Substitutions in a nanobody against a Rhodococcus SnoaL-like domain-containing protein

Target, the SnoaL-like domain-containing protein from Rhodococcus: MTSPTAAAAKNAETIRAFADGQNNIDRQAIEALLTEDATFYPGARDALFEGREAFLDALLGWLNNHEDGRFKILTEIYTDDEAVNEWRFVAKTKDGADVDTHGIDYFKLRDGKILSKSSFRKV

Starting nanobody (VHH), numbered sequentially along the chain: EVQLVESGGGLVQTGGSLRLSCTASGSSSIFPVMGWYRQVPGTQYELVAGITIVGLTIYEDSVKGRFTISRDNAKNTLYLQMNSLKPEDTGMYYCAGILRFTGPFSWGQGTQVTVSS

The two are predicted to dock like this:
Amino acid sequence: MTSPTAAAAKNAETIRAFADGQNNIDRQAIEALLTEDATFYPGARDALFEGREAFLDALLGWLNNHEDGRFKILTEIYTDDEAVNEWRFVAKTKDGADVDTHGIDYFKLRDGKILSKSSFRKV
Amino acid sequence: EVQLVESGGGLVQTGGSLRLSCTASGSSSIFPVMGWYRQVPGTQYELVAGITIVGLTIYEDSVKGRFTISRDNAKNTLYLQMNSLKPEDTGMYYCAGILRFTGPFSWGQGTQVTVSS
């Protein structure tokens, strides 16, 4: 068993707080975890949201387009500047259809804040 | 510049098998995550399967148990073994990868898979 570095431990705290922020749809909590130049790659080909505000608008817009949405984190890996989450997202659409998707997020971090989030998921 | 090149697509009957390959060329790039997407023209891209550099895998529910994703990190090559193929699996299959150092996503040009009844 290897102990995490201080940087990896901080990154784990950041990503877990980010997951909680997503599940609570808490803009202010998520905003505090992003670098100013944070970039979101949501998994659609050629889709890209540059900057903290565009990141937040895209992520929260997608979350708010669902009802009772919840991420369950299945696997997590943290390093000094990267993180990987395996997740399941369960929700309903606004029309009442079930959503149950499986994905991988890859994060880059800088100084304990999210620099980028790249999602491999159904789009 | 990194290029992802798919191969192995084709026409196959229901119940048949295909093996897709995707090789990264042009550099010695590191891909923390790679995966396969598919698309029927005019629809959104569907994630088929993903795999991390340490071997953690995910699958879309409709292919789980029939498809197997794998990678050879030394050859920078991604594979998709597709068994028990159904007409619903028809589509253009794209290799995609997240690059550690040069940019977040690289996409291949696609390889066509057609499953006839």

Every structure described here, and every gain, loss or lack of change in binding, is computed rather than measured.

With the Ile98→Phe substitution in the binder's CDR3, binding is expected to decrease relative to the starting design, which stays the parent. Ile98 lies against target Tyr106, Ser118 and Phe120. Phenylalanine keeps these partners and also reaches target Tyr41, while binder Phe105 loses its contact with that tyrosine. The larger ring may compete with a neighbor for room in a spot that isoleucine already fills.

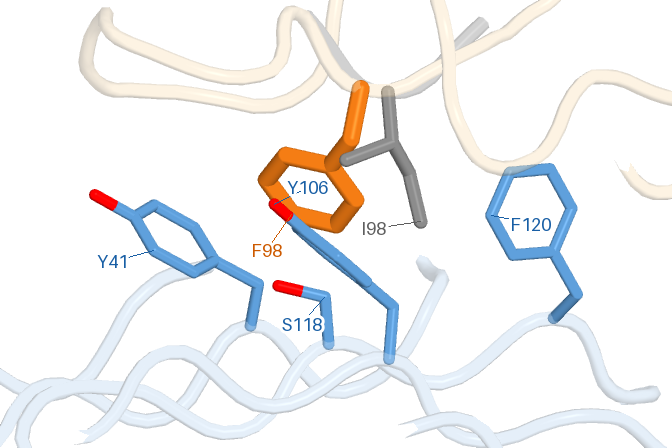
Ile98→Phe with target Tyr41, Tyr106, Ser118 and Phe120, showing the old side chain in gray, the new one in orange and target residues in blue. Here and below, any dashes link polar atoms that lie close in one sampled model; the discussion ignores those that don't recur across predictions.

The binder bearing Phe105→Ala, also in CDR3, is predicted to stick to the target better than the parent. Phe105 covers target Tyr41, Ser118, Ser119 and Phe120, whereas alanine retains only Phe120. Contacts appear elsewhere, however: binder Gln44 meets target Lys122, the backbones of binder Tyr45 and target Val123 form a hydrogen bond, and binder Tyr59 gains a backbone hydrogen bond to target His102. Removing the ring seems to let the rest of the nanobody settle more closely. This variant becomes the parent.

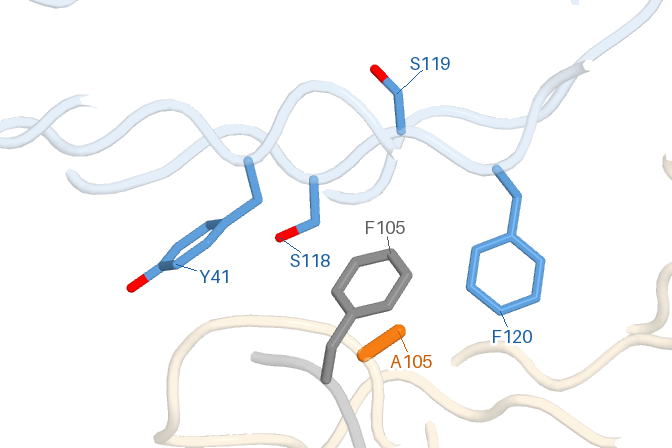
Phe105→Ala beside target Tyr41, Ser118, Ser119 and Phe120.

Once Arg100→Tyr is introduced in CDR3, the modelled interaction weakens sharply, and the parent is kept. Arg100 both rests against target Glu82 and forms a salt bridge with it. Tyrosine still touches the glutamate but has no positive charge to pair with it. The contacts of binder Gln44 with target Lys122 and binder Ala105 with target Phe120 also disappear. Bulk alone is apparently a poor replacement for the charge.

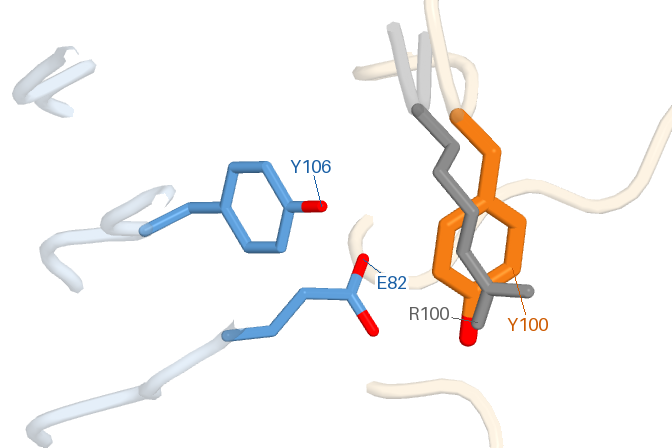
Arg100→Tyr with target Glu82 and Tyr106.

Owing to Arg100→Pro, the complex is predicted to become much weaker, so arginine stays. Proline only grazes target Glu82, Tyr106 and Lys108, and its ring may also restrict the shape of the loop. Tyrosine and proline have little in common, yet both give up the salt bridge to Glu82, which makes that loss the likeliest shared cause.

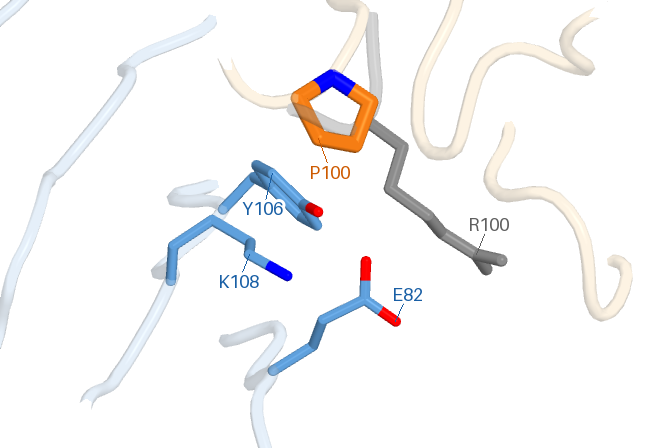
Arg100→Pro with target Glu82, Tyr106 and Lys108.

In the Phe101→Ser variant, binding is expected to increase relative to the parent. This CDR3 phenylalanine only brushes target Lys108, and serine has no lasting contact with the target. Binder Ala105 also slips away from target Phe120, so the contacts do not explain the gain. One possibility is that a small polar residue suits a loop position where a hydrophobic ring finds little to cover. The substitution is carried forward.

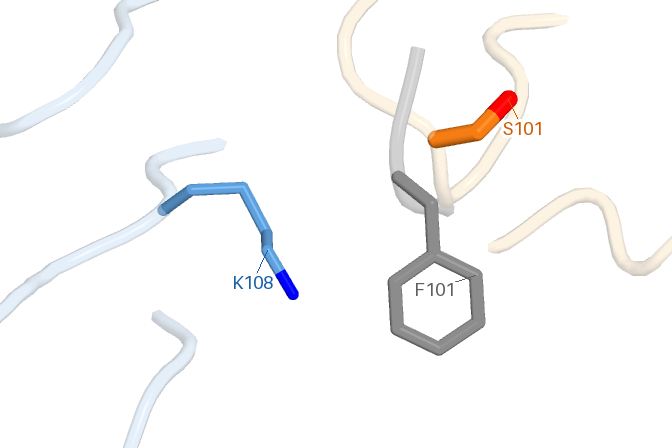
Phe101→Ser near target Lys108.

The binder bearing Val54→Trp in CDR2 is computed to hold the target better than the parent. Valine scarcely reaches target Ile77, but tryptophan spreads across Ile77, Thr79, Glu82, Val84 and Tyr106. Its broad indole ring plausibly suits this partly hydrophobic patch, which valine is too short to cover. In addition, binder Leu56 settles against target Glu86, binder Arg100 gains a backbone hydrogen bond to target Lys108, and binder Asp61 no longer sits near the like charge of target Asp100. Trp54 joins Ala105 and Ser101 in the parent.

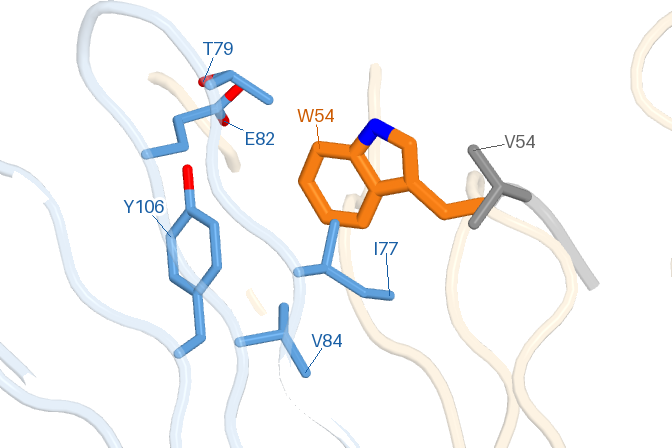
Val54→Trp with target Ile77, Thr79, Glu82, Val84 and Tyr106.

Once Leu56→Ala is introduced in CDR2, the predicted interaction weakens. Leucine lies against Thr75 and Glu86 on the target's strands, while alanine makes only glancing contact with Thr75 and Ile77. Even polar residues offer carbon atoms for a leucine to rest on, and a methyl group is probably too short to reach them. The parent keeps Leu56.

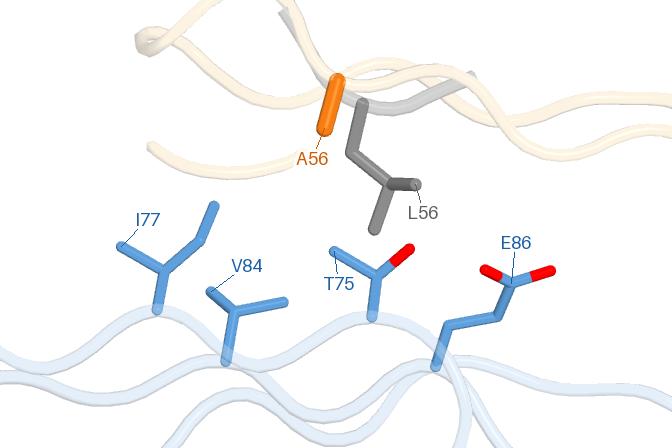
Leu56→Ala with target Thr75, Ile77, Val84 and Glu86.

With Gly103→Trp in CDR3, the modelled complex stays about as stable as before. Glycine skims target Tyr41 and Ser118, and tryptophan, for all its size, only skims Thr39, Leu48 and Ser118. The ring appears to be tolerated without finding a surface to lie flat against. The substitution is not adopted.

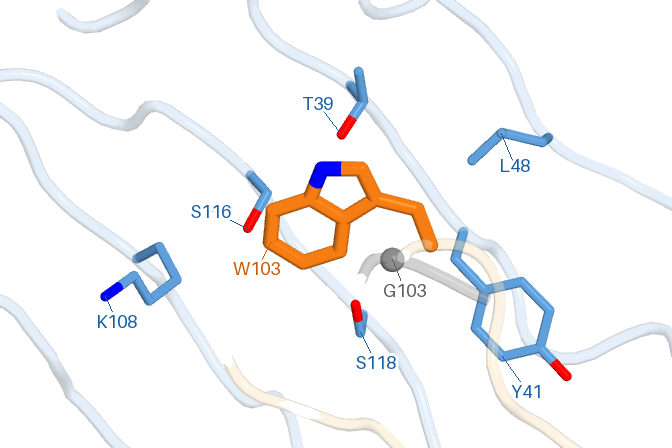
Gly103→Trp with target Thr39, Tyr41, Leu48, Lys108, Ser116 and Ser118.

For the Ile98→Trp variant, binding is expected to fall below that of the parent, which retains isoleucine. Tryptophan contacts the same target residues, Tyr106, Ser118 and Phe120, and binder Gly103 even gains a backbone hydrogen bond to target Tyr41. The contacts alone do not account for the decline. Together with the phenylalanine variant, it suggests that this site fits a branched aliphatic side chain better than a large aromatic one.

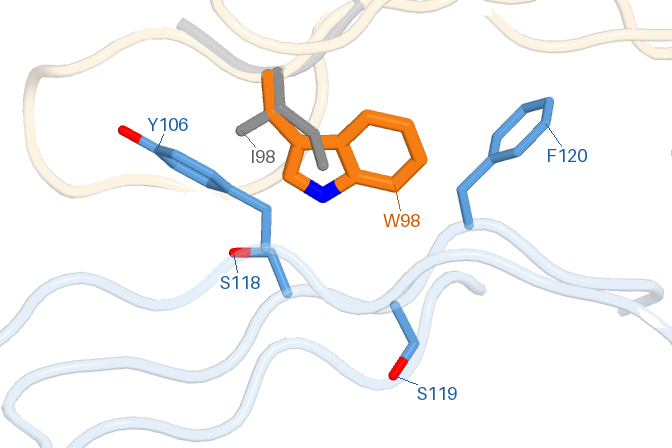
Ile98→Trp with target Tyr106, Ser118, Ser119 and Phe120.

The binder bearing Pro32→Val in CDR1 is predicted to stick about as well as the parent. Either residue sets a small nonpolar surface against target Tyr106. Elsewhere, binder Tyr37, Thr102 and Trp107 pick up contacts with target Arg121, Lys108 and Val123, respectively, while binder Val33 loses target Tyr106 and binder Trp54 loses target Thr79. These shifts may roughly cancel, and Pro32 remains.

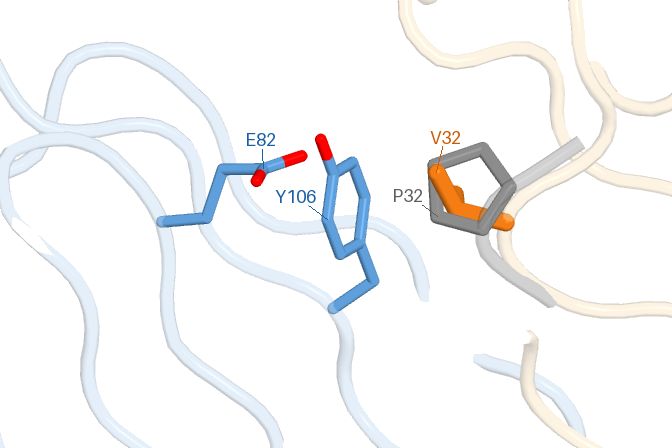
Pro32→Val beside target Glu82 and Tyr106.

Once Gly35→Trp is introduced in CDR1, the computed interaction weakens greatly, and the variant is set aside. Glycine is only just within reach of target Phe120, and tryptophan presses directly against it. Binder Gln44 gains a hydrogen bond to the backbone of target Val123 but loses target Lys122. Binder Tyr37 also comes off Phe120, and binder Val33 comes off target Ile104. The indole probably acts as a wedge in an already closely fitted part of the interface.

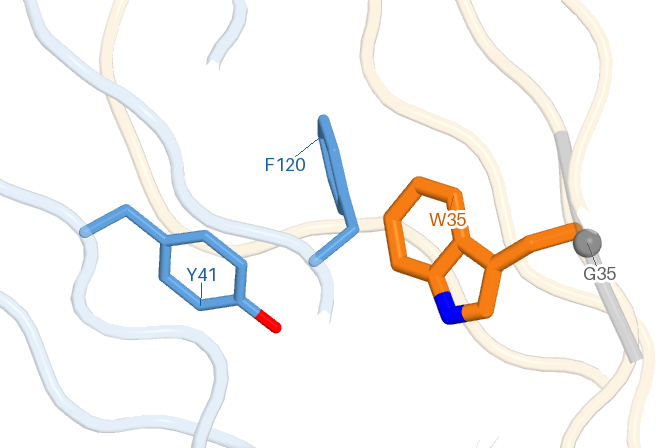
Gly35→Trp with target Tyr41 and Phe120.

Owing to Thr52→Asn in CDR2, the predicted complex weakens markedly, so threonine is kept. Thr52 makes only light contact with target Ile77, Val84 and Ile104, and asparagine stays marginally in touch with Ile77 and Val84. So small a difference hardly explains so large an effect. The more polar amide may sit poorly beside this hydrophobic patch, or the branched threonine may help to shape CDR2.

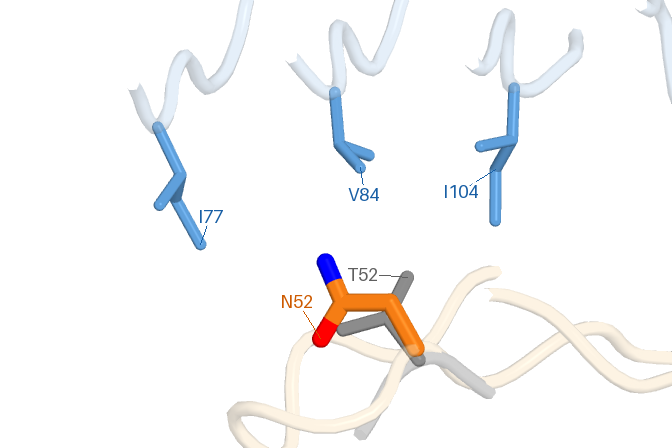
Thr52→Asn with target Ile77, Val84 and Ile104.

With Leu56→Glu, binding is expected to drop far below that of the parent. Leucine rests on target Thr75 and Glu86, but the variant cannot be placed reliably on the target, so its contacts are unknown. A reasonable inference is that glutamate takes away nonpolar contact, as alanine does, and also brings a negative charge close to Glu86. Leu56 again stays.

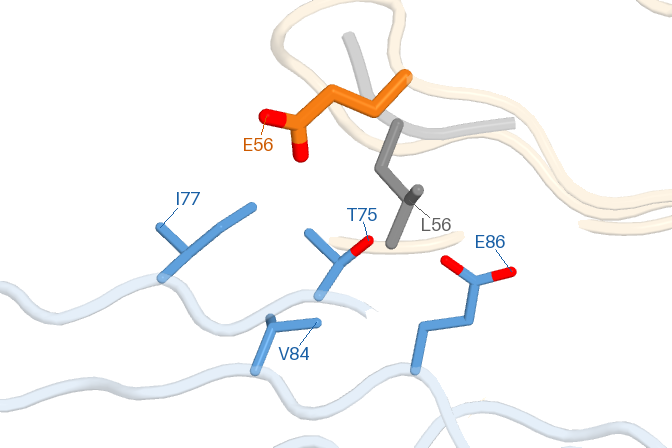
Leu56→Glu, laid onto the parent's pose, with target Thr75, Ile77, Val84 and Glu86.

The binder bearing Gly97→Met in CDR3 is modelled as holding the target about as well as the parent. Both residues have only a faint contact with target Phe120. The longer side chain seems to add nothing to the interface, and it is not carried forward.

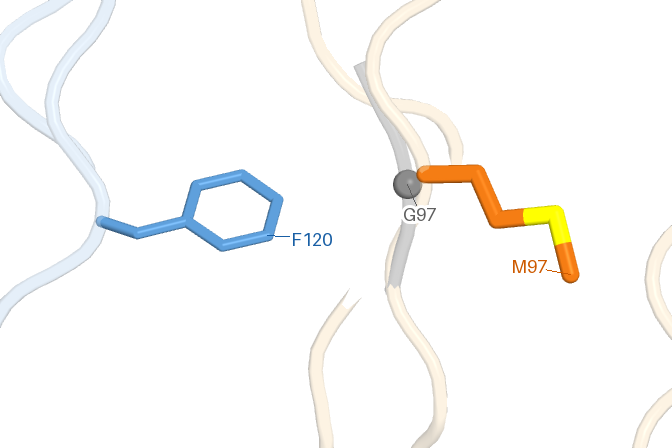
Gly97→Met near target Phe120.

Once Gly50→Pro is introduced in CDR2, the predicted interaction persists essentially unaltered. Proline sits against target Ile104, which glycine hardly reaches. The added nonpolar contact may be too small to matter, or may be offset by the constraint that proline puts on the backbone. The parent keeps Gly50.

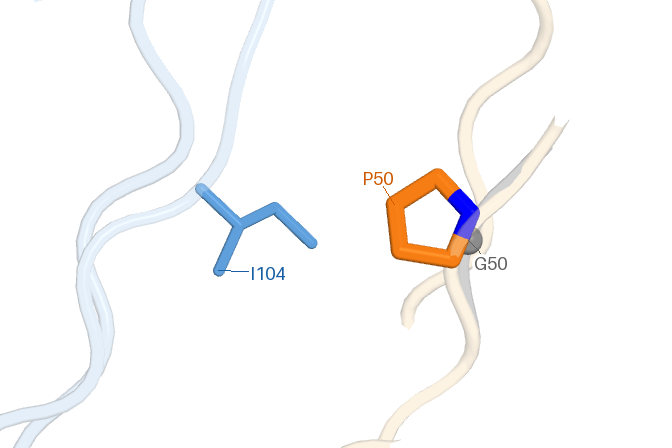
Gly50→Pro beside target Ile104.

Owing to Ala96→Gly at the start of CDR3, the complex is expected to weaken. The alanine methyl group lies against target Phe120, and glycine leaves only a trace of that contact. Removing the methyl likely opens a small gap beside the ring and may loosen the backbone as well. Ala96 is retained.

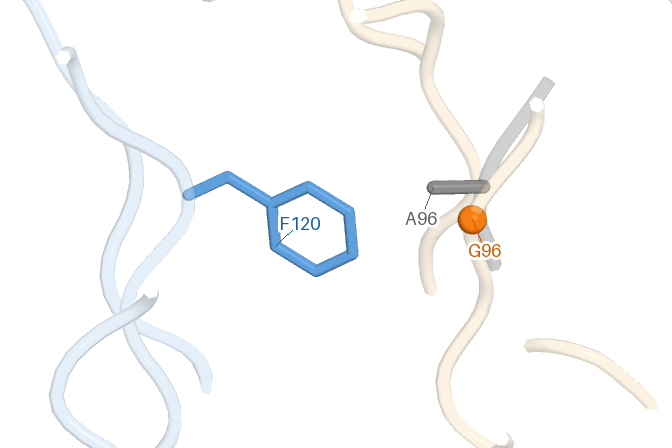
Ala96→Gly beside target Phe120.

In the Gly35→Ile variant, binding is expected to stay roughly level with the parent. Isoleucine makes firm contact with target Phe120 where glycine has almost none. Binder Leu56 also reaches target Ile77, and binder Thr102 gains a backbone hydrogen bond to target Lys108. In exchange, binder Val33 loses target Ile104, and binder Tyr37 loses both Phe120 and its hydrogen bond to the backbone of target Arg121. Isoleucine appears easier to accommodate than tryptophan, but it only trades contacts, and Gly35 stays.

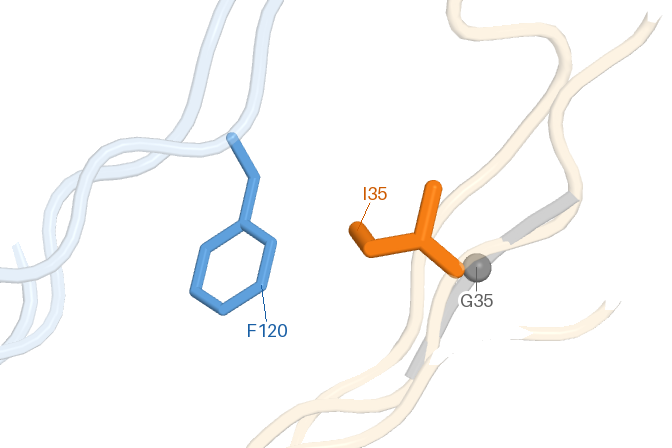
Gly35→Ile beside target Phe120.

The best design overall carries Val54→Trp, Phe101→Ser and Phe105→Ala. It is predicted to bind far better than the starting nanobody, and its interface is modelled with confidence.

Final sequence: EVQLVESGGGLVQTGGSLRLSCTASGSSSIFPVMGWYRQVPGTQYELVAGITIWGLTIYEDSVKGRFTISRDNAKNTLYLQMNSLKPEDTGMYYCAGILRSTGPASWGQGTQVTVSS

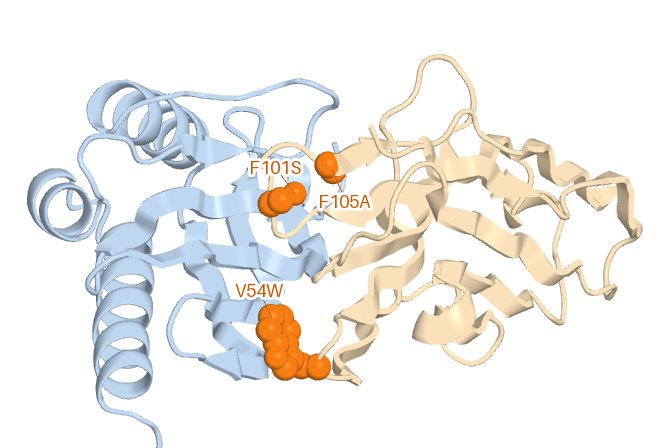
The whole final complex, with the target in pale blue, the binder in pale orange and the side chains that differ from the start as orange spheres.

The predictions favor a binder that covers the target's strands around Ile104, Tyr106 and Phe120 with closely fitted, mostly nonpolar side chains. Binder Val33, Tyr37, Leu47, Ala96 and Ile98 gather around target Phe120, with alanine preferred to glycine at position 96 and isoleucine to the aromatics tried at 98. In CDR2, the favored residues are a broad aromatic at 54 for the patch around target Ile77 and Val84, leucine at 56 over target Thr75 and Glu86, and threonine rather than asparagine at 52. Binder position 100 appears to need a positive side chain to pair with target Glu82. The model also sets binder Ile58 against target Ile104, pairs binder Asp61 with target Arg88, and places binder Gln44 and Tyr45 along the target's C-terminus, although no variant tests those positions.

The predictions favor small residues over phenylalanine at binder positions 101 and 105, and they disfavor tryptophan at 35, a negative charge at 56 and the loss of Arg100. Added bulk seems to help where it covers open target surface, and to be neutral or harmful where it finds little to rest on or displaces neighbors already in contact.